The second-to-last residue of this target is a phenylalanine, and it sits at the centre of the site, with a cluster of binder side chains gathered around it. The target is a DUF968 domain-containing protein, and the binder is a 93-residue miniprotein. All the structures and rankings described here came out of a computer; nobody has tested any of these designs at the bench.

Target sequence: MKAKAVSKHMQRVAALPCCLCGAMPVELHHIREGQGASQRAGDMLVIPLCPACHRGPKGVHGDKTMLRIRKASEMDLLNETLTKVFA

Starting design: MKKIEERLKEIREDPELKELFIKLFGILFVYLSKKKGLSKKERIEFFNFRTKFFKEAIKDAKLFKEFLKEIKSLFNEKKFKFRKDKIKKLLKI

Predicted starting complex, target first:
């Protein structure tokens, strides 16, 4: 069972627009960096992506064109996401 | 400002949530330190000091905004500058 605190954080991230293109609704993308973290800390490593930016051909699971357009790593996007969660 | 105060109160009142955010920002700091070319020893010092900063920053919304600005600045800078003295002033230590 996922901790209540993790679920609340994920809900707040899911309410944000896509961090690459700004579209709604979003899916949560789990960042692979930090794989040595605990399972619960890994569940906090989420950024909001619309289906196209997440799973589409130019998305993070595709050829990553959308990341290159933003000149951003997934960790850069995590930093932006955390800033918005606390805004 | 009300949302940031609410979020910080939640972190202060929930030890599990506090530990999860410490780990989350810790992963972010390790990434930054590697990206900026710090040695293993320097990365440990950076991580420990930023963890202390986080723990104080959750007590005060204005201080937490400075914490977030500092992370953003470190992402944007071409060369790493460990602003230990600036942060000590903010923390009054």
């Amino acid at each position: 069972m996922k901790a209540k605190a993790v679920s609340k954080h994920m809900q707040r991230v899911a309410a944000l627009p896509c961090c690459l293109c700004g579209a709604m609704p979003v899916e949560l993308h789990h960042i692979r960096e930090g794989q040595g973290a605990s399972q619960r800390a890994g569940d906090m490593l989420v950024i909001p992506l619309c289906p196209a930016c997440h799973r589409g051909p130019k998305g993070v699971h595709g050829d990553k064109t959308m990341l290159r357009i933003r000149k951003a790593s997934e960790m850069d996007l995590l930093n932006e996401t955390l800033t918005k969660v606390f805004a | 400002m009300k949302k940031i105060e609410e979020r910080l109160k939640e972190i202060r009142e929930d030890p599990e949530l506090k530990e999860l955010f410490i780990k989350l920002f810790g992963i972010l700091f390790v990434y930054l330190s590697k990206k900026k070319g710090l040695s293993k020893k320097e990365r440990i010092e950076f991580f420990n000091f930023r963890t202390k900063f986080f723990k104080e920053a959750i007590k005060d919304a204005k201080l937490f905004k400075e914490f977030l600005k500092e992370i953003k600045s470190l992402f944007n800078e071409k060369k790493f500058k460990f602003r230990k003295d600036k942060i000590k002033k903010l923390l009054k230590i």

That phenylalanine is the target's F86. In the starting model, the binder's R7 and I11 (helix 1), F21 (helix 2) and F64 (helix 4) all pack against it. Around it the site is mixed. Target residues M44, L45, M75, L78 and L82 offer greasy surface, K8, R12 and R40 carry positive charge, and D76 carries negative charge. Each variant below was compared with the best design so far, which at first is the starting design.

The first variant combined I4->K, F21->L, L24->M and L28->S. It ranked far worse, so the starting design stayed in place. Before the change, F21 packed on the target's H9, M44 and F86, L24 on M44, L45 and L82, and L28 on M75 and L78, while I4 only grazed F86 and A87. The variant's predicted complex was too uncertain to read new contacts from. One possible reason is that S28 is small and polar where leucine had covered greasy surface, but the four mutations can't be separated.

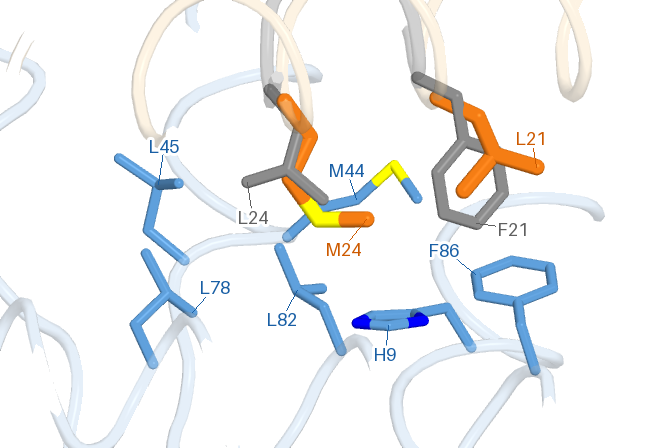
Close-up of L24->M and F21->L near target residues H9, M44, L45, L78, L82 and F86, with the old side chains gray, the new ones orange and the target's residues blue. Only one of the repeated predictions is pictured each time, with dashes for its possible hydrogen bonds; some don't hold up in repeat predictions, and the text doesn't count them.

Next came R7->S, E10->Y, Y31->H and K35->V. This variant underperformed by a wide margin in silico and was not carried forward. The binder's E10 had paired with the target's K8 and R12, and K35 with D76. R7 had hydrogen-bonded to the backbone of V85, and Y31 to S73. No trustworthy binding pose emerged to show what replaced them. Losing E10's negative charge beside two positive residues may have contributed.

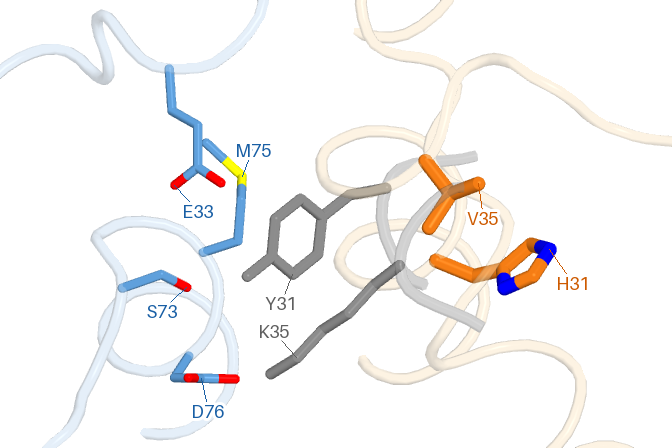
Close-up of Y31->H and K35->V near target residues E33, S73, M75 and D76.

K35->H on helix 2 was then paired with F64->I on helix 4. The variant was predicted to bind much more weakly, and the best design so far was kept. K35 had formed a salt bridge with the target's D76, and F64 had packed on F86. The new contacts could not be read with confidence. Histidine is mostly uncharged at neutral pH, so it probably answers D76 less well than lysine does, though F64->I may share the blame.

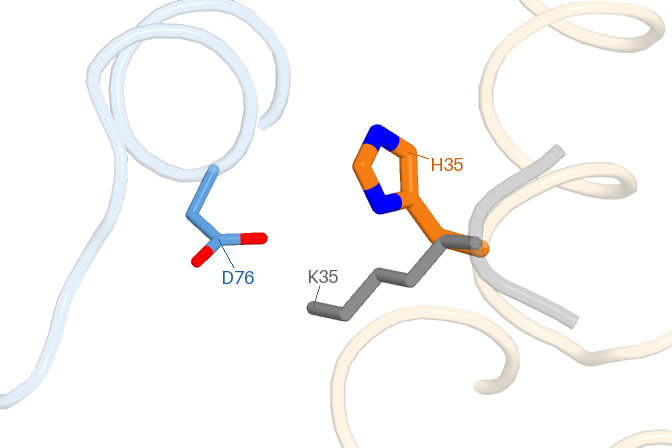
Close-up of K35->H beside target residue D76, with the variant laid onto the earlier design's pose.

The following variant carried E16->R, L20->M and L28->Y on helix 2 and L68->F on helix 4. It ranked far worse and was dropped. E16 had paired with the target's R40, L20 had packed on R40 and M44, and L28 on M75 and L78, while L68 had only brushed F86. The model of the new complex was not dependable. R16 would set positive charge near R40's positive charge, a plausible but unisolated problem.

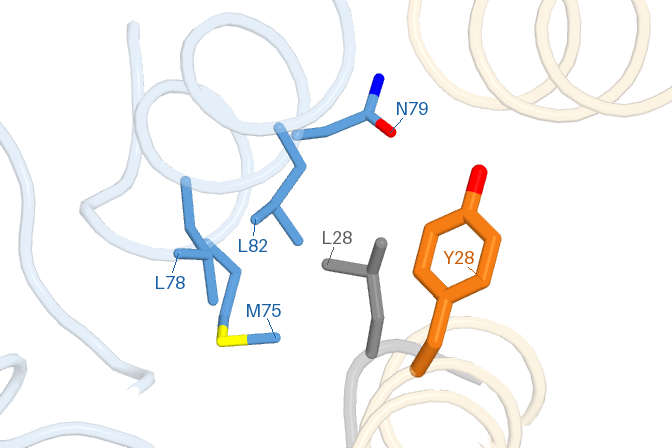
Close-up of L28->Y near target residues M75, L78, N79 and L82.

K65->E, on helix 4, was tested alone. It ranked better and became the best design so far. Neither the lysine nor the glutamate held a steady contact with the target. Elsewhere, the binder's L20 gained packing on A41 and L68 on F86, while L24 lost L45. These small shifts don't clearly explain the gain.

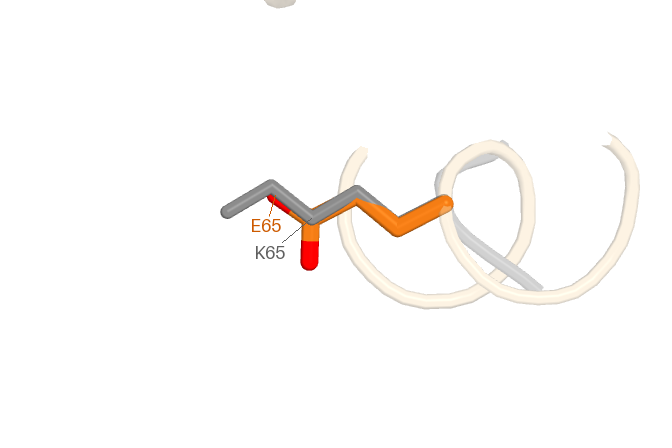
Close-up of K65->E, where no target residue is close enough to be drawn.

K35->G was also tested alone, on helix 2. It was predicted to bind far more weakly, so K65->E remained the latest change kept. In this design, K35 made only slight contact with the target's D76, and the variant gave no reliable pose for comparison. Glycine removes both the side chain and its positive charge, which may matter near D76, but so slight a contact hardly accounts for so large a drop.

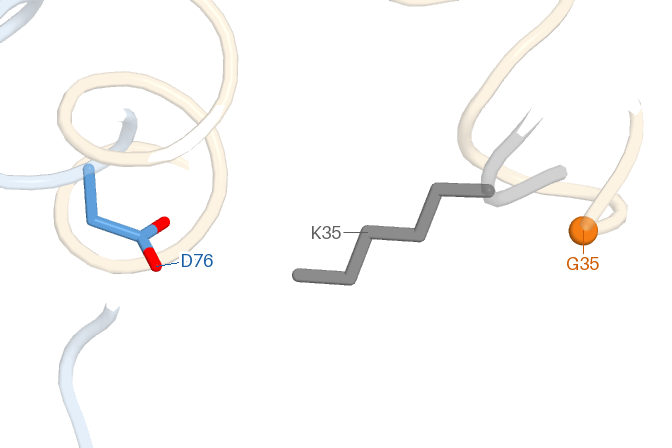
Close-up of K35->G beside target residue D76, with the variant laid onto the earlier design's pose.

Another variant brought together L17->Y, E19->K and I27->K on helix 2 and F75->P on helix 4. It fell far behind in the ranking and was set aside. L17 had packed on the target's A5, I27 on L45, and F75 on M75, D76 and N79; E19 had no steady partner. The replacement contacts could not be resolved. K27 would place a charge against greasy L45, one likely cost among several.

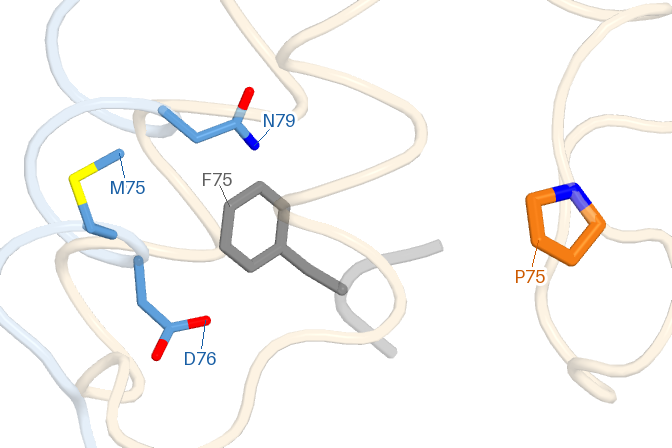
Close-up of F75->P near target residues M75, D76 and N79, with the variant laid onto the earlier design's pose.

Helix 1 was the focus of K3->E with E10->H. The pair ranked far worse, leaving the best design so far unchanged. K3 had packed on the target's A87, while E10 had bridged K8 and R12. The predicted pose was again too shaky to interpret. Histidine lacks glutamate's negative charge, which probably suits those two basic residues less, but K3->E changed at the same time.

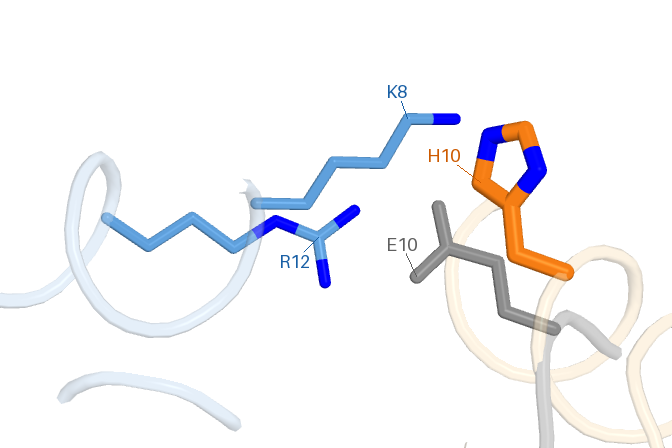
Close-up of E10->H near target residues K8 and R12.

F21->Y, in the middle of helix 2, was made by itself. It ranked about level with the best design so far and was not adopted. F21 had packed on the target's M44 and F86; Y21 kept F86, lost M44, and gained both packing and a hydrogen bond with H9. The binder's L8 also reached F86, and L20 reached A5 and V6. Against that, E10 lost its bridge to K8, L28 lost M75, and L68 lost F86. Gains and losses may roughly have cancelled.

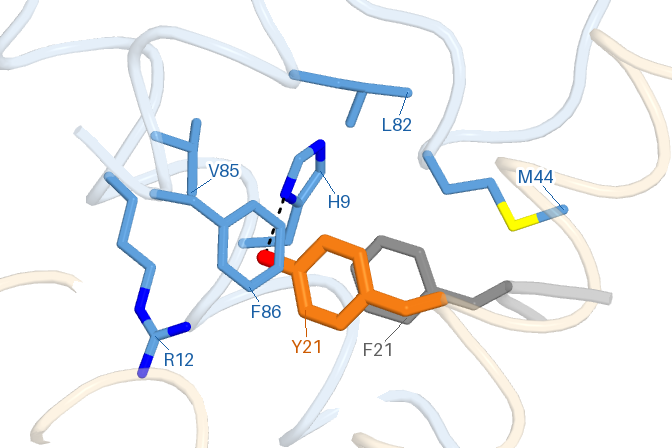
Close-up of F21->Y near target residues H9, R12, M44, L82, V85 and F86.

R7->L, E16->D, L68->F and K72->D came as a set. The variant ranked worse, and none of its mutations were kept. L7 still packed on the target's R12 and F86 and added V85, but R7's hydrogen bond to the V85 backbone was gone. D16 exchanged the bridge to R40 for packing on M1 and K2. F68 spread over L82, T83 and F86, and D72 hydrogen-bonded to N79. The lost bond at position 7 may have outweighed these gains, since leucine's side chain can't hydrogen-bond.

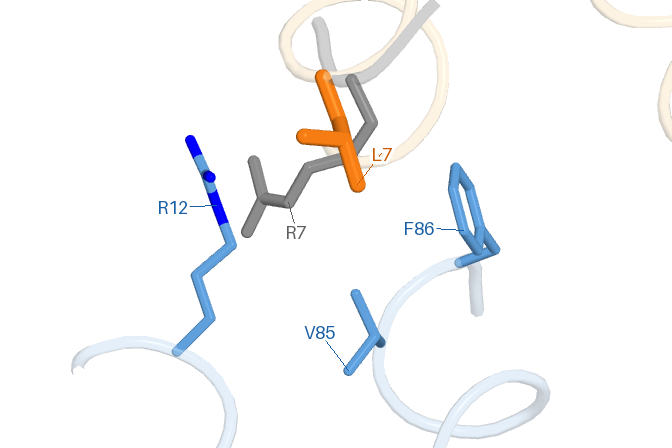
Close-up of R7->L near target residues R12, V85 and F86.

R7->A was then joined with E10->H, both on helix 1. The double mutant ranked far worse and went no further. R7 had packed on the target's R12 and F86 and bonded to the V85 backbone, despite sitting close to R12's like charge; E10 had bridged K8 and R12. The prediction gave no firm view of the new interface. Alanine is small and cannot replace that hydrogen bond, though E10->H may also have hurt.

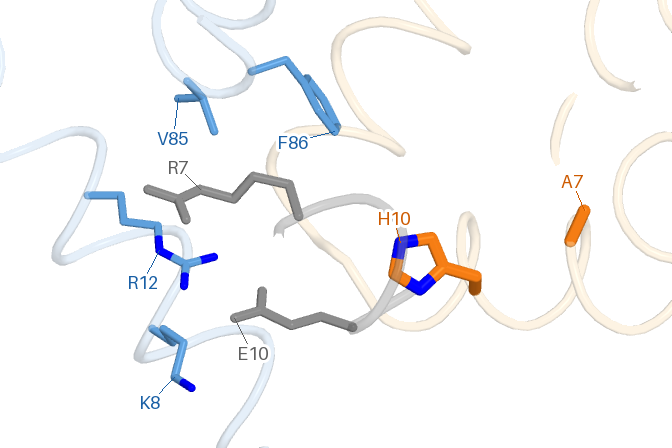
Close-up of R7->A and E10->H near target residues K8, R12, V85 and F86, with the variant laid onto the earlier design's pose.

The next combination was I4->Y, D14->Y, L20->F and L24->N. It was expected to bind much more weakly, and the best design so far stood. L20 had packed on the target's R40, A41 and M44, and L24 on M44 and L82. I4 and D14 had made only light contact with F86 and A5. Where the new side chains settle is unclear. Three of them are bulky aromatics, which may be hard to accommodate together.

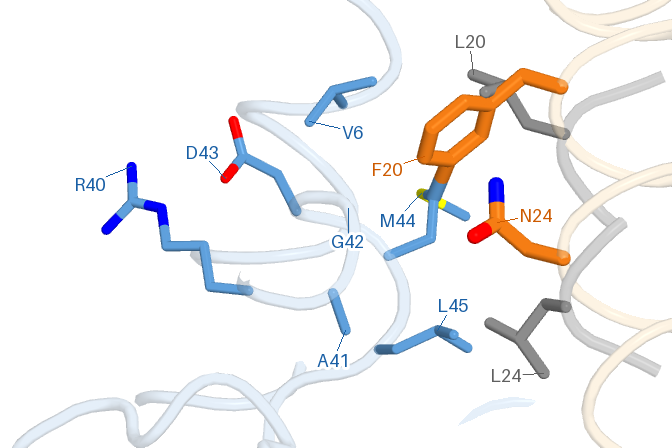
Close-up of L20->F and L24->N near target residues V6, R40, A41, G42, D43, M44 and L45.

I4->A on helix 1 was combined with I27->V on helix 2. This variant ranked worse and was left behind. A4 still only grazed the target's F86, now with A87. V27 kept L45 and added M75, and the binder's L24 gained L45 and L78, but L68 lost F86. Alanine offers less greasy surface near F86, a possible reason, although the contacts alone don't settle it.

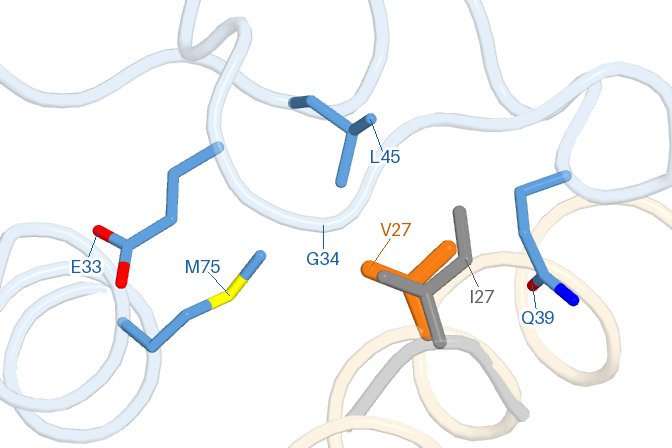
Close-up of I27->V near target residues E33, G34, Q39, L45 and M75.

E6->Y, on helix 1, was a lone mutation. It ranked far worse, and the best design so far was retained. Yet both glutamate and tyrosine made only a faint contact with the target's R12, and the binder's L24 even gained L45. The contacts don't explain the size of the fall.

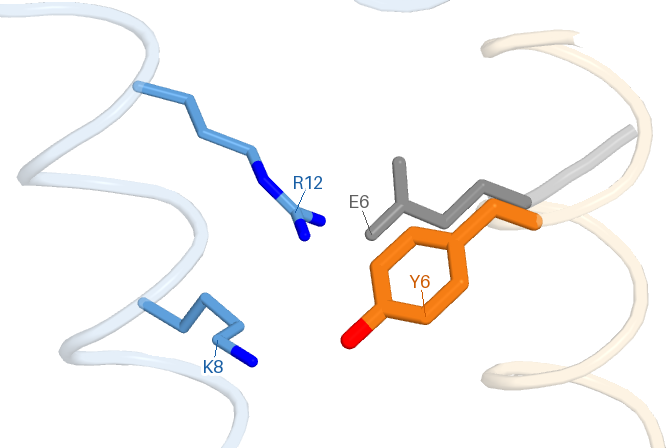
Close-up of E6->Y near target residues K8 and R12.

R7->F, L8->M, E16->L and F64->W were introduced together. The variant underperformed heavily in silico and was discarded. R7 had bonded to the target's V85 backbone, E16 had bridged R40, F64 had packed on F86, and L8 had lightly touched F86. No convincing complex was predicted. Phenylalanine's side chain cannot restore the hydrogen bond at position 7, but that is only one of four changes.

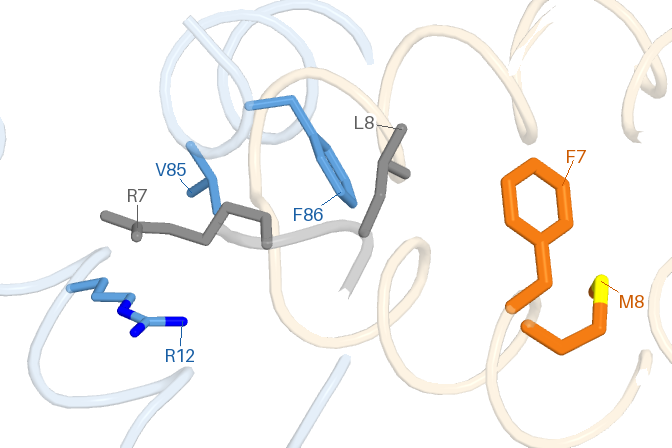
Close-up of R7->F and L8->M near target residues R12, V85 and F86, with the variant laid onto the earlier design's pose.

E6->K came with F21->Y, L24->T and I27->A. Together they ranked better, and this variant became the best design so far. K6 lost the faint touch on the target's R12. Y21 held M44 and F86 while adding packing and a hydrogen bond with H9. T24 swapped M44 for L45 and kept L82, and A27 stayed on L45. The binder's K3 also bonded to the K84 backbone, while E10 lost its bridge to K8. Tyrosine's mix of ring and polar group suits H9 beside F86, but the gain belongs to the set.

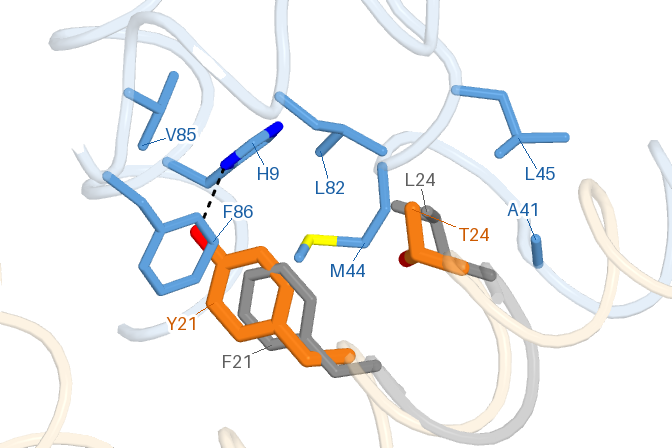
Close-up of F21->Y and L24->T near target residues H9, A41, M44, L45, L82, V85 and F86.

E16->R returned alone, on helix 2. It ranked far worse, and the previous four-mutation variant remained the best design so far. E16 now only skimmed the target's A3 and A5, and R16 skimmed A3. The binder's K3 lost its hydrogen bonds to the backbones of K84 and A87. Reversing the charge near a site rich in basic residues may be unfavorable, though the direct contacts show little of it.

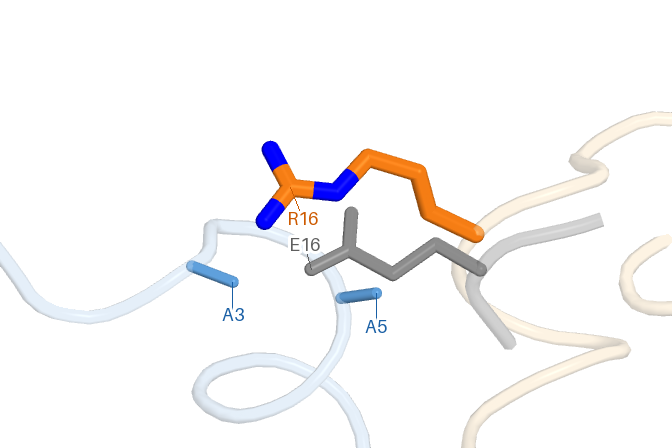
Close-up of E16->R near target residues A3 and A5.

The last variant paired E19->K with T24->Q, both on helix 2. It was predicted to bind more tightly and became the best design so far. K19, like E19, had no steady contact. Q24 kept the target's L82, traded L45 for H9, and hydrogen-bonded to the M44 backbone. The binder's K3 and I4 now packed on F86, and Y21 on V85. Glutamine's longer polar side chain may explain the new bond, but E19->K was not tested separately.

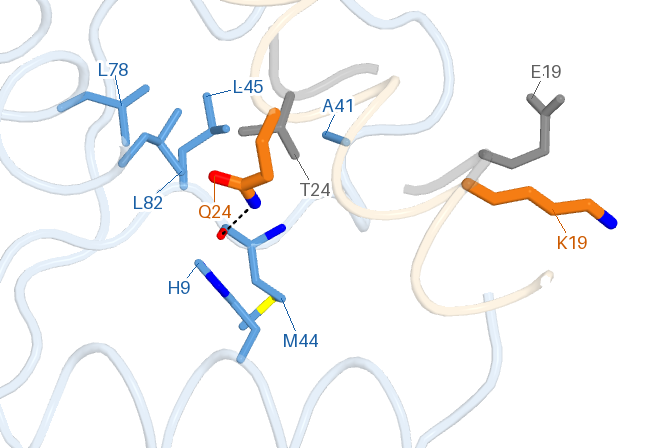
Close-up of T24->Q and E19->K near target residues H9, A41, M44, L45, L78 and L82.

That last variant is the best design overall, ranking far better than the starting design.

Final design: MKKIEKRLKEIREDPELKKLYIKQFGALFVYLSKKKGLSKKERIEFFNFRTKFFKEAIKDAKLFEEFLKEIKSLFNEKKFKFRKDKIKKLLKI

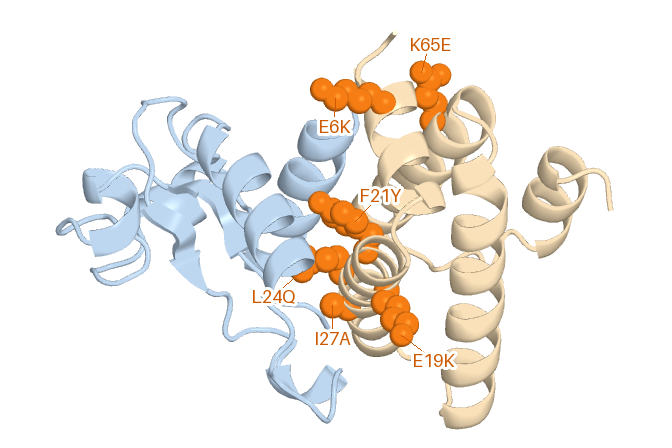
The whole final complex, with the target pale blue, the binder pale orange, and the side chains that differ from the start shown as orange spheres.

The predictions favor a binder that surrounds the target's F86 with greasy and aromatic side chains. In the final model, I4, L8, I11, Y21, F25 and F64 all pack there. Position 21 tolerates phenylalanine or tyrosine, and tyrosine adds hydrogen bonds to H9 and R12. Nearby, L28 covers L78, N79 and L82, and F75 covers M75, D76 and N79. Every variant that replaced either residue fell far behind, though always alongside other mutations.

Charge needs matching. E10 suits the target's R12, and K23 pairs with D43. R7 seems worth keeping for its hydrogen bond to the V85 backbone, even beside R12: serine, leucine, alanine and phenylalanine all came in variants that lost ground. K35 is best left as lysine, since glycine alone was costly. Arginine at position 16 also did badly, both alone and in company.

Position 24 is more flexible than it looks. Threonine and then glutamine appeared in variants that improved, while methionine and asparagine appeared in ones that fell sharply. At position 27, small alanine was accepted, but lysine came with a large loss. Away from direct contact, K65->E helped by itself, and E6->Y hurt by itself, so residues with little or no contact still deserve testing. The things to avoid are charge reversal at E16, loss of the lysine at 35, and trimming the greasy cover around F86.